Substitutions in a minibinder against argininosuccinate lyase

Target sequence, from a Pseudomonadota argininosuccinate lyase: MNFLKSSIIGLALLASAPVALAQGTGSEGYFQLYNNTGNNIVVGFYTNDGSGWSDNWLSEALAPGENATAEFTADTGNCEQVFQVGWLAEDDSEVLDDPISIDICAASNVYMDDNEIYYD

Starting sequence of the 94-residue binder: SKETIEEVAERFAREMREVVKKMYGDDVTVELEDGDGYSFRVIFRYKGKVIQVIYINKKSADINIIYLSDDPKFEDLFRIAKETAKELLEEYKQ

Structure prediction before any mutation:
């Protein structure tokens, strides 16, 4: 019987609170944007929390091999976001890629590779 | 209950111009822009190259930040800019 109450000591050991892993608009957090393409220039990064598209996060282009750190500073908001990447076309216009759903509270990185855009 | 969000953004940019002048002389500049209609942009440049942009949402007064440099010499600037913007906008929201 006292050994079952040793489980209370084990509960104290299990009382290690998990660290909140949320990043982005759902809570304060950040994530990395990587232009891992060989030759493509990223000119736009846009997010939508369900209430509309953001302004362009990039005031200057990301060249191949460059990266940026984005930080969301709001304490509240949706973890479920949609993002869109804009590419520089030959005529200097922006070509938007397909929207991608992301859990910004779990994701830490967005990768813009030659043949796909993905996050983790 | 007195300043508009535009006036807060202008005050933020003005305060940051004093900060960057003290820390970097003329090497860092601060520019305020009216973005795509939804936010103000406060753009920090080092010798002409953008190192940070702080976006102030006109409706929510929340901020989002993009960092374009990881040079350690800007660590204090980035911290001060974020803290100053958050403080001024929290006052605005009250």
């Amino acid at each position: 019987m006292n050994f079952l109450k040793s489980s209370i000591i084990g509960l104290a050991l299990l009382a290690s609170a998990p660290v909140a892993l949320a990043q982005g608009t759902g809570s304060e957090g950040y994530f990395q944007l990587y232009n891992n393409t060989g030759n493509n220039i990223v000119v736009g990064f846009y997010t939508n929390d369900g209430s509309g598209w953001s302004d362009n996060w990039l005031s200057e282009a990301l060249a191949p091999g460059e990266n940026a750190t984005a930080e969301f500073t709001a304490d509240t908001g949706n973890c479920e976001q949609v993002f869109q990447v804009g590419w520089l076309a030959e005529d200097d216009s922006e070509v938007l890629d397909d929207p991608i759903s992301i859990d910004i509270c779990a994701a830490s990185n967005v990768y813009m590779d030659d043949n796909e855009i993905y996050y983790d | 209950s007195k300043e508009t969000i535009e006036e807060v953004a202008e005050r933020f940019a003005r305060e940051m111009r004093e900060v960057v002048k003290k820390m970097y002389g003329d090497d860092v500049t601060v520019e305020l822009e009216d973005g795509d209609g939804y936010s103000f942009r406060v753009i920090f440049r080092y010798k002409g190259k953008v190192i940070q942009v702080i976006y102030i949402n006109k409706k929510s007064a929340d901020i989002n930040i993009i960092y374009l440099s990881d040079d350690p010499k800007f660590e204090d600037l980035f911290r001060i800019a974020k803290e100053t913007a958050k403080e001024l906008l929290e006052e605005y929201k009250q």

The site combines a target strand, Ala68 to Phe72, with the adjoining Thr73 and Ala74 and a loop running from Trp53 to Leu62. The binder's fourth strand pairs with the target strand, while its second and third strands meet the loop. Every structure and outcome here is predicted, and none rests on a binding measurement. Each mutant is made from, and compared with, the best design so far, called the template.

Does Val53Tyr improve or worsen binding to the target?

Result: It is predicted to worsen it. Val53, on the binder's third strand, only grazes target Ser59. The mutant cannot be placed on the target with confidence, so there are no new contacts to read, though the ring may be too bulky here. The starting design remains the template.

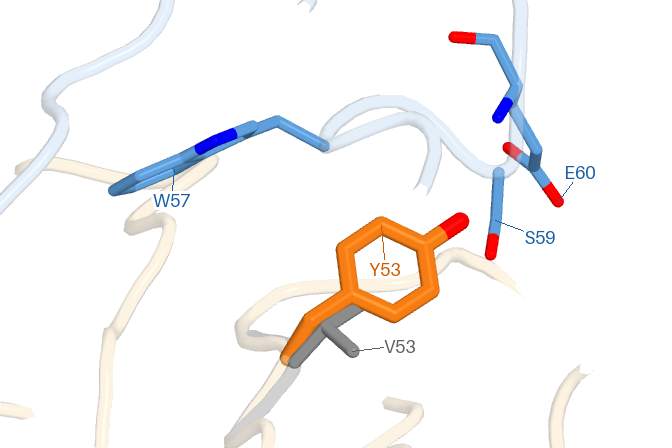
Val53Tyr is shown near target Trp57, Ser59 and Glu60, with the old side chain gray, the new one orange and the target's residues blue. Here and below, any dashes link polar atoms that lie close in one sampled model; the text goes by what most predictions agree on, which may be fewer bonds.

Does Ile66Phe help or hurt?

Result: Neither, as modelled. Ile66, on the fourth strand, lies against target Trp57, Ala68 and Ala70. Phenylalanine keeps these neighbours and also reaches target Leu33 and Leu58. This hydrophobic patch seems to accept a larger nonpolar group without rewarding it, and the template keeps isoleucine.

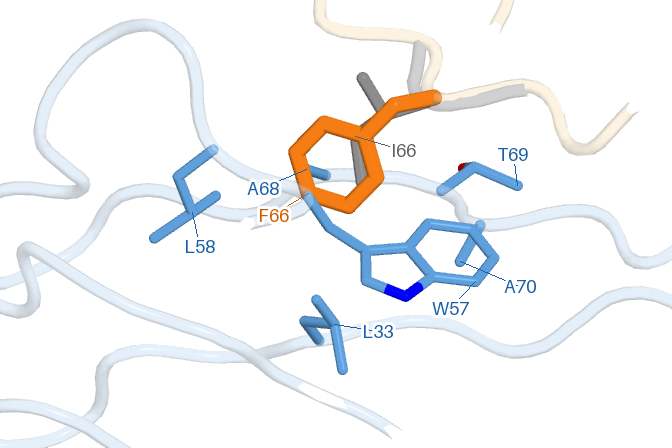
Ile66Phe is shown among target Leu33, Trp57, Leu58, Ala68 and Ala70.

Should Ile66Lys be considered a gain-of-binding mutant?

Result: No, its predicted binding is far worse. Where isoleucine rests on target Trp57, Ala68 and Ala70, lysine leaves the binder without a reliable placement. A charged group would have to shed water to enter this patch, with no acidic partner in return. That probably explains why phenylalanine is tolerated and lysine is not. Ile66 stays.

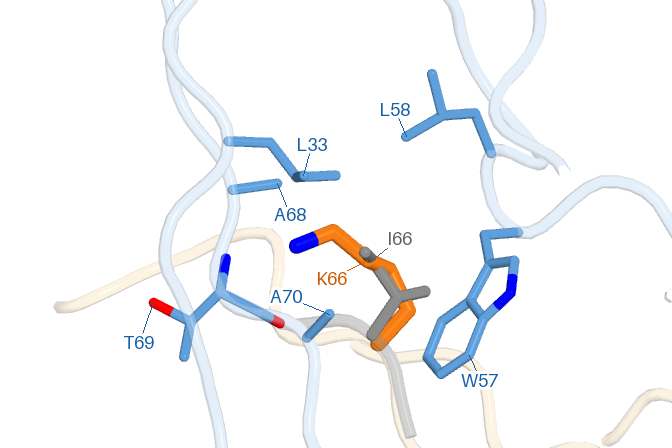
Ile66Lys is laid onto the earlier design's pose, beside target Leu33, Trp57, Leu58, Ala68 and Ala70.

Is Leu68Tyr worth synthesizing if the goal is tighter binding?

Result: Likely so, since it is predicted to bind better. Leu68, in a binder loop just past the fourth strand, merely brushes target Leu62 and Ala68. Tyrosine settles against them and target Glu60, and hydrogen-bonds to the target backbone at Ser59 and Glu60. A ring tipped with a hydroxyl appears to suit a spot where nonpolar side chains border accessible backbone. Elsewhere, the backbone of binder Tyr38 gains a hydrogen bond to target Asp55. This mutant becomes the template.

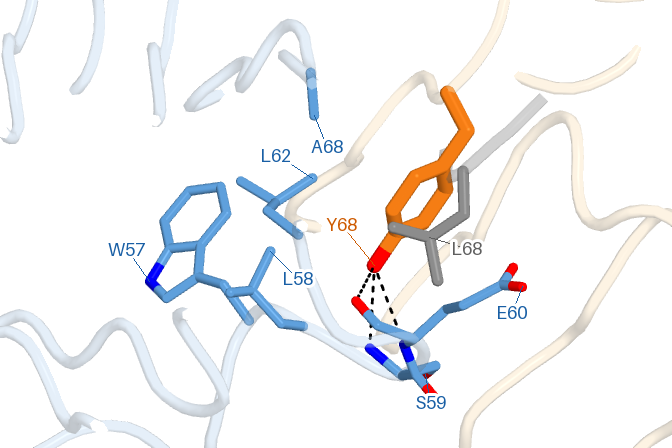
Leu68Tyr is shown with target Ser59, Glu60, Leu62 and Ala68.

With Ile63Phe, is binding tightened or loosened?

Result: Seemingly neither, by prediction. Either residue at this fourth-strand position touches target Thr73 and hydrogen-bonds to it through the binder's backbone, which needs no particular side chain. Binder Lys82 also comes to lean on target Glu71, without evident benefit. The substitution is not kept.

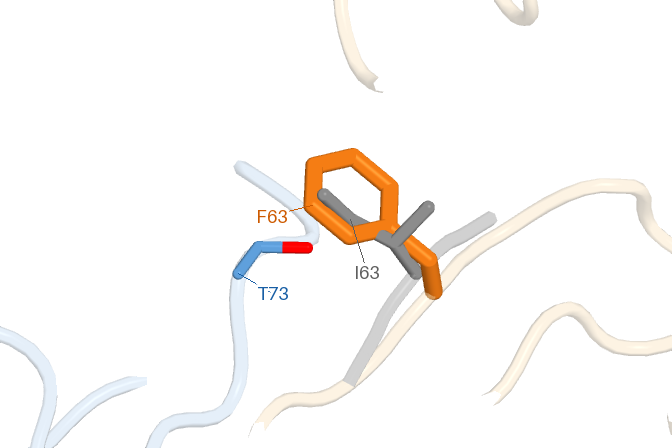
Ile63Phe is shown beside target Thr73.

Does the Asp62Tyr mutant bind less well than the template?

Result: No, it is expected to bind about as well. Aspartate and tyrosine both rest against target Ala74 from the fourth strand, although the binder shifts. The ring finds no new partner and the charge seems dispensable. The template is unchanged.

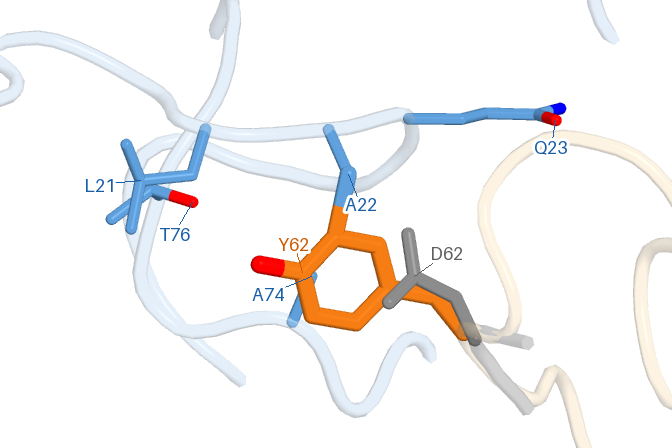
Asp62Tyr is shown with target Leu21, Ala22, Gln23, Ala74 and Thr76.

Does Ile65Leu improve or worsen binding?

Result: Neither; the prediction looks neutral. Leucine preserves the backbone pairing and packing with target Glu71 but gives up isoleucine's contact with target Thr73. The binder moves, bringing its Asp36 near the like-charged target Asp55. Strand pairing may matter more here than how the side chain branches. Ile65 is retained.

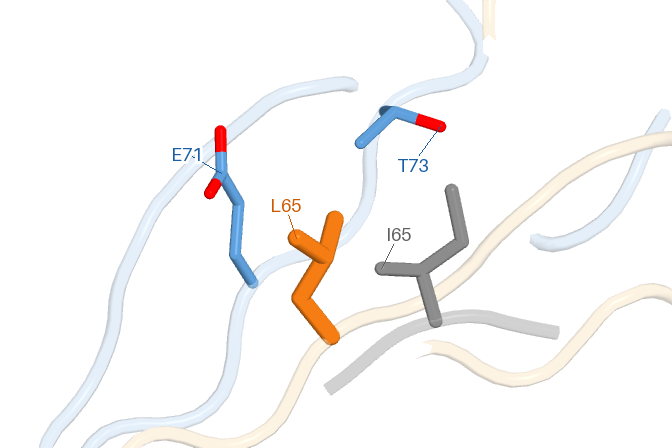
Ile65Leu is shown next to target Glu71 and Thr73.

On the template carrying Tyr68, does Val53Tyr help or hurt?

Result: It hurts predicted binding greatly. Valine hardly reaches target Ser59, whereas tyrosine presses on target Trp57 and Ser59 and hydrogen-bonds to the backbone of target Asn56. But the binder is displaced: its Tyr38 loses the bond to target Asp55, its Tyr55 loses the bond to the target Trp57 backbone, and its Ile66 leaves target Ala68. The ring plausibly makes room for itself at the expense of the surrounding interface, which fits its poor showing on both templates. Val53 stays.

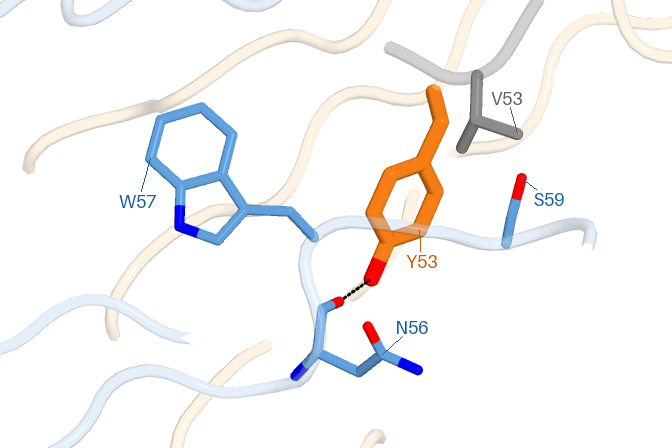
Val53Tyr is shown with target Asn56, Trp57 and Ser59.

Should Ile80Lys be considered a gain-of-binding mutant?

Result: No, the computed effect is neutral. Position 80 lies on the binder's second helix, where neither residue keeps a lasting contact with the target. Unlike at binder position 66, the charge can presumably stay in water. The template stands.

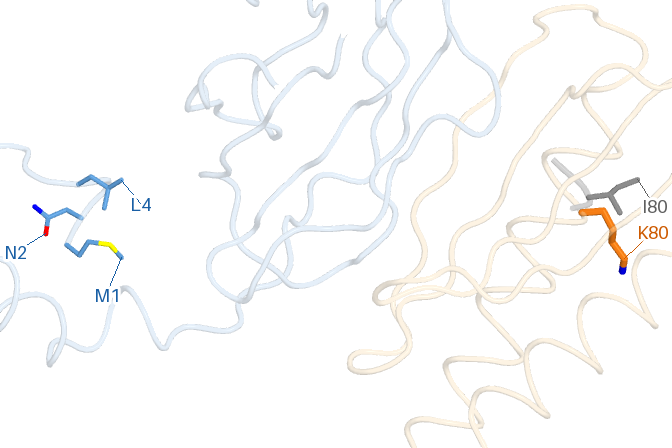
Ile80Lys is shown with target Met1, Asn2 and Leu4.

Is Tyr67Phe worth making for tighter binding?

Result: No, it is predicted to bind worse. Tyr67, on the fourth strand, pairs backbones with target Thr69, lies against Thr69 and Glu71, and hydrogen-bonds to Glu71. Phenylalanine keeps the Thr69 contacts and reaches target Tyr30, but lets go of Glu71. Binder Asp36 also nears target Asp55, and binder Tyr38 loses its bond to that residue. The missing hydroxyl, a good donor for a carboxylate, is the likeliest cause. Tyr67 is kept.

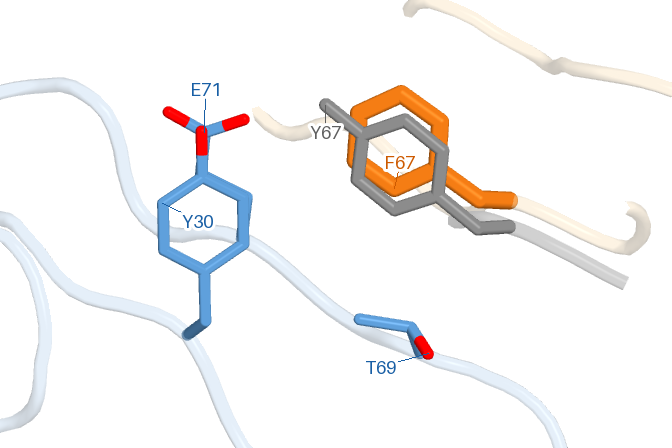
Tyr67Phe is shown among target Tyr30, Thr69 and Glu71.

With Ile80Gln, is binding tightened or loosened?

Result: Neither, to judge by the prediction. The binder's placement changes, but glutamine, like isoleucine and lysine, forms no persistent contact from this helix position. The target appears indifferent to all three, and the template keeps Ile80.

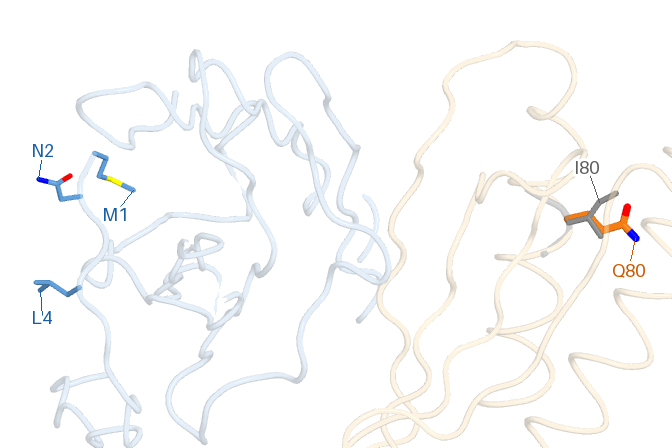
Ile80Gln is shown with target Met1, Asn2 and Leu4.

Does the Asn64Pro mutant bind less well than the template?

Result: No, it is modelled to bind about as well. Proline often disrupts a strand, yet on the fourth strand it sits against target Trp57 as asparagine does. The binder resettles, its Lys82 gaining a hydrogen bond to target Tyr30 and its Tyr38 losing the bond to target Asp55. These changes may offset each other. The substitution is not carried forward.

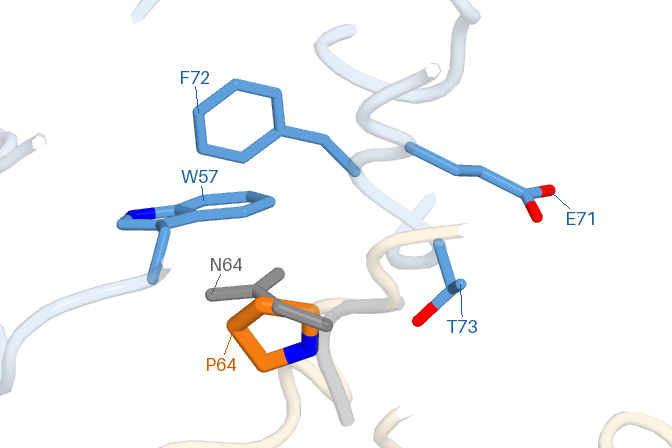
Asn64Pro is shown with target Trp57, Glu71, Phe72 and Thr73.

Does Gly37Glu improve or worsen binding?

Result: Neither; predicted binding is about the same. Gly37, in the loop between the binder's first two strands, skims target Asp55, while glutamate holds no regular contact. The binder shifts around Asp55: its Arg41 gains a salt bridge, its Asp36 brings a like charge close, and its Tyr38 and Ser39 lose their backbone hydrogen bonds. Gains and losses seem to cancel, and the template is unchanged.

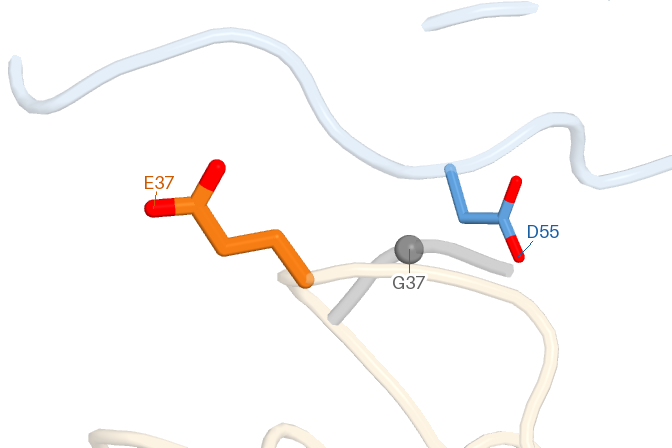
Gly37Glu is shown with target Asp55.

Does Ile63Leu help or hurt?

Result: Neither, as computed. Leucine keeps the backbone hydrogen bond and packing with target Thr73, as phenylalanine does, suggesting that several nonpolar shapes serve here. The binder moves, its Asp36 approaching target Asp55 and its Tyr38 losing the bond there, at no clear cost. Ile63 remains.

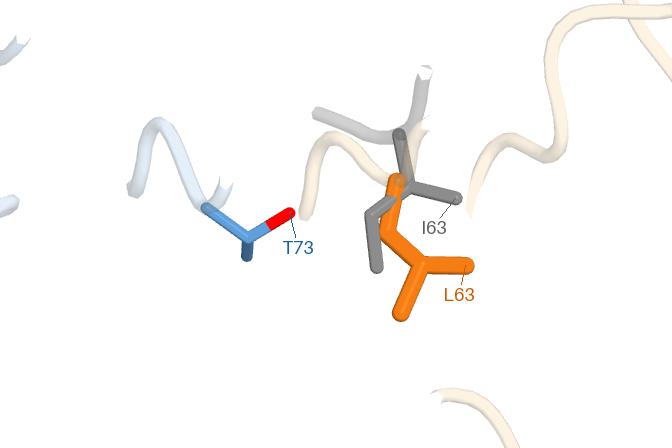
Ile63Leu is shown beside target Thr73.

Should Gly37Pro be considered a gain-of-binding mutant?

Result: Yes, it is predicted to gain binding. Glycine's faint touch on target Asp55 goes, and proline makes no lasting contact of its own. Binder Arg41 gains a salt bridge to Asp55, and binder Lys82 a hydrogen bond to target Tyr30. Meanwhile binder Tyr38 and Ser39 lose their backbone bonds to Asp55, and binder Tyr68 leaves target Leu62.

These contacts do not explain the gain, since much the same changes occur in neutral mutants. Proline may restrict the loop to a useful shape in a way that glycine and glutamate do not. This mutant, carrying Pro37 and Tyr68, becomes the template.

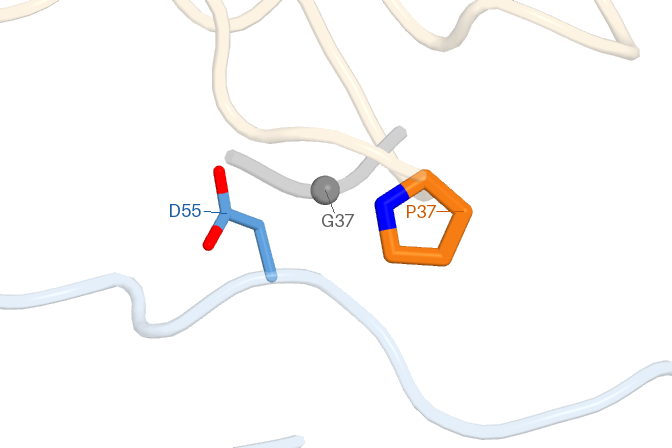
Gly37Pro is shown with target Asp55.

Is Asp36Gly worth synthesizing if the goal is tighter binding?

Result: Likely so, since its predicted binding is far better. Asp36, on the binder's first strand, has no consistent target contact in the template, and glycine only grazes target Asp55. The larger changes are nearby. The backbones of binder Tyr38 and Ser39 regain their hydrogen bonds to Asp55, and binder Arg41 trades its salt bridge for a hydrogen bond to the target Asn56 backbone. Binder Tyr55 loses its bonds to the target backbone at Asn56 and Trp57.

Binder Asp36 lies close to target Asp55 in the starting design and several mutants, so removing its charge may ease the loop's approach. Glycine may also allow a backbone shape that suits the neighbouring proline; this mutant cannot separate the two explanations. The substitution is kept.

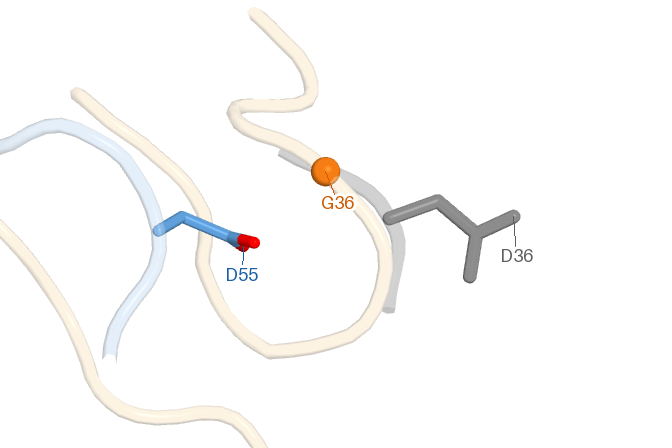
Asp36Gly is shown with target Asp55.

The best design overall carries Asp36Gly, Gly37Pro and Leu68Tyr. It is predicted to bind far better than the start, with a confidently modelled interface.

Its sequence is: SKETIEEVAERFAREMREVVKKMYGDDVTVELEDGGPYSFRVIFRYKGKVIQVIYINKKSADINIIYYSDDPKFEDLFRIAKETAKELLEEYKQ

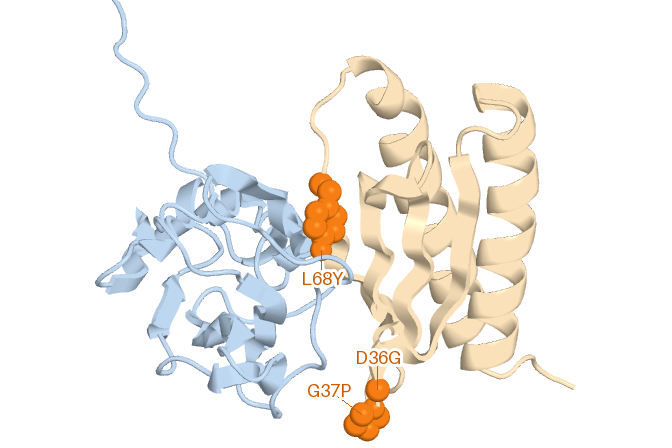
The whole final complex is shown with the target pale blue, the binder pale orange and the side chains that differ from the start as orange spheres.

The predictions favor a binder whose strand pairs through positions 63, 65 and 67 with the backbone of target Thr73, Glu71 and Thr69. Along that strand they favor a nonpolar residue at 66, isoleucine or phenylalanine, facing the patch around target Trp57. They also favor tyrosine at 67 to hydrogen-bond to target Glu71, which forms a salt bridge with binder Lys82, and tyrosine at 68 to reach the target backbone at Ser59 and Glu60.

Around target Asp55, they favor glycine and proline at binder positions 36 and 37, with the backbone of 38 and 39 supplying hydrogen bonds and binder Tyr55 lying along the target loop. Binder positions 62 to 65 and 80 tolerate the substitutions tried but gain nothing from them. The predictions argue against lysine at 66, losing the hydroxyl at 67, keeping aspartate at 36 beside Pro37, and replacing the small valine at 53 with tyrosine, even when the ring makes new contacts of its own.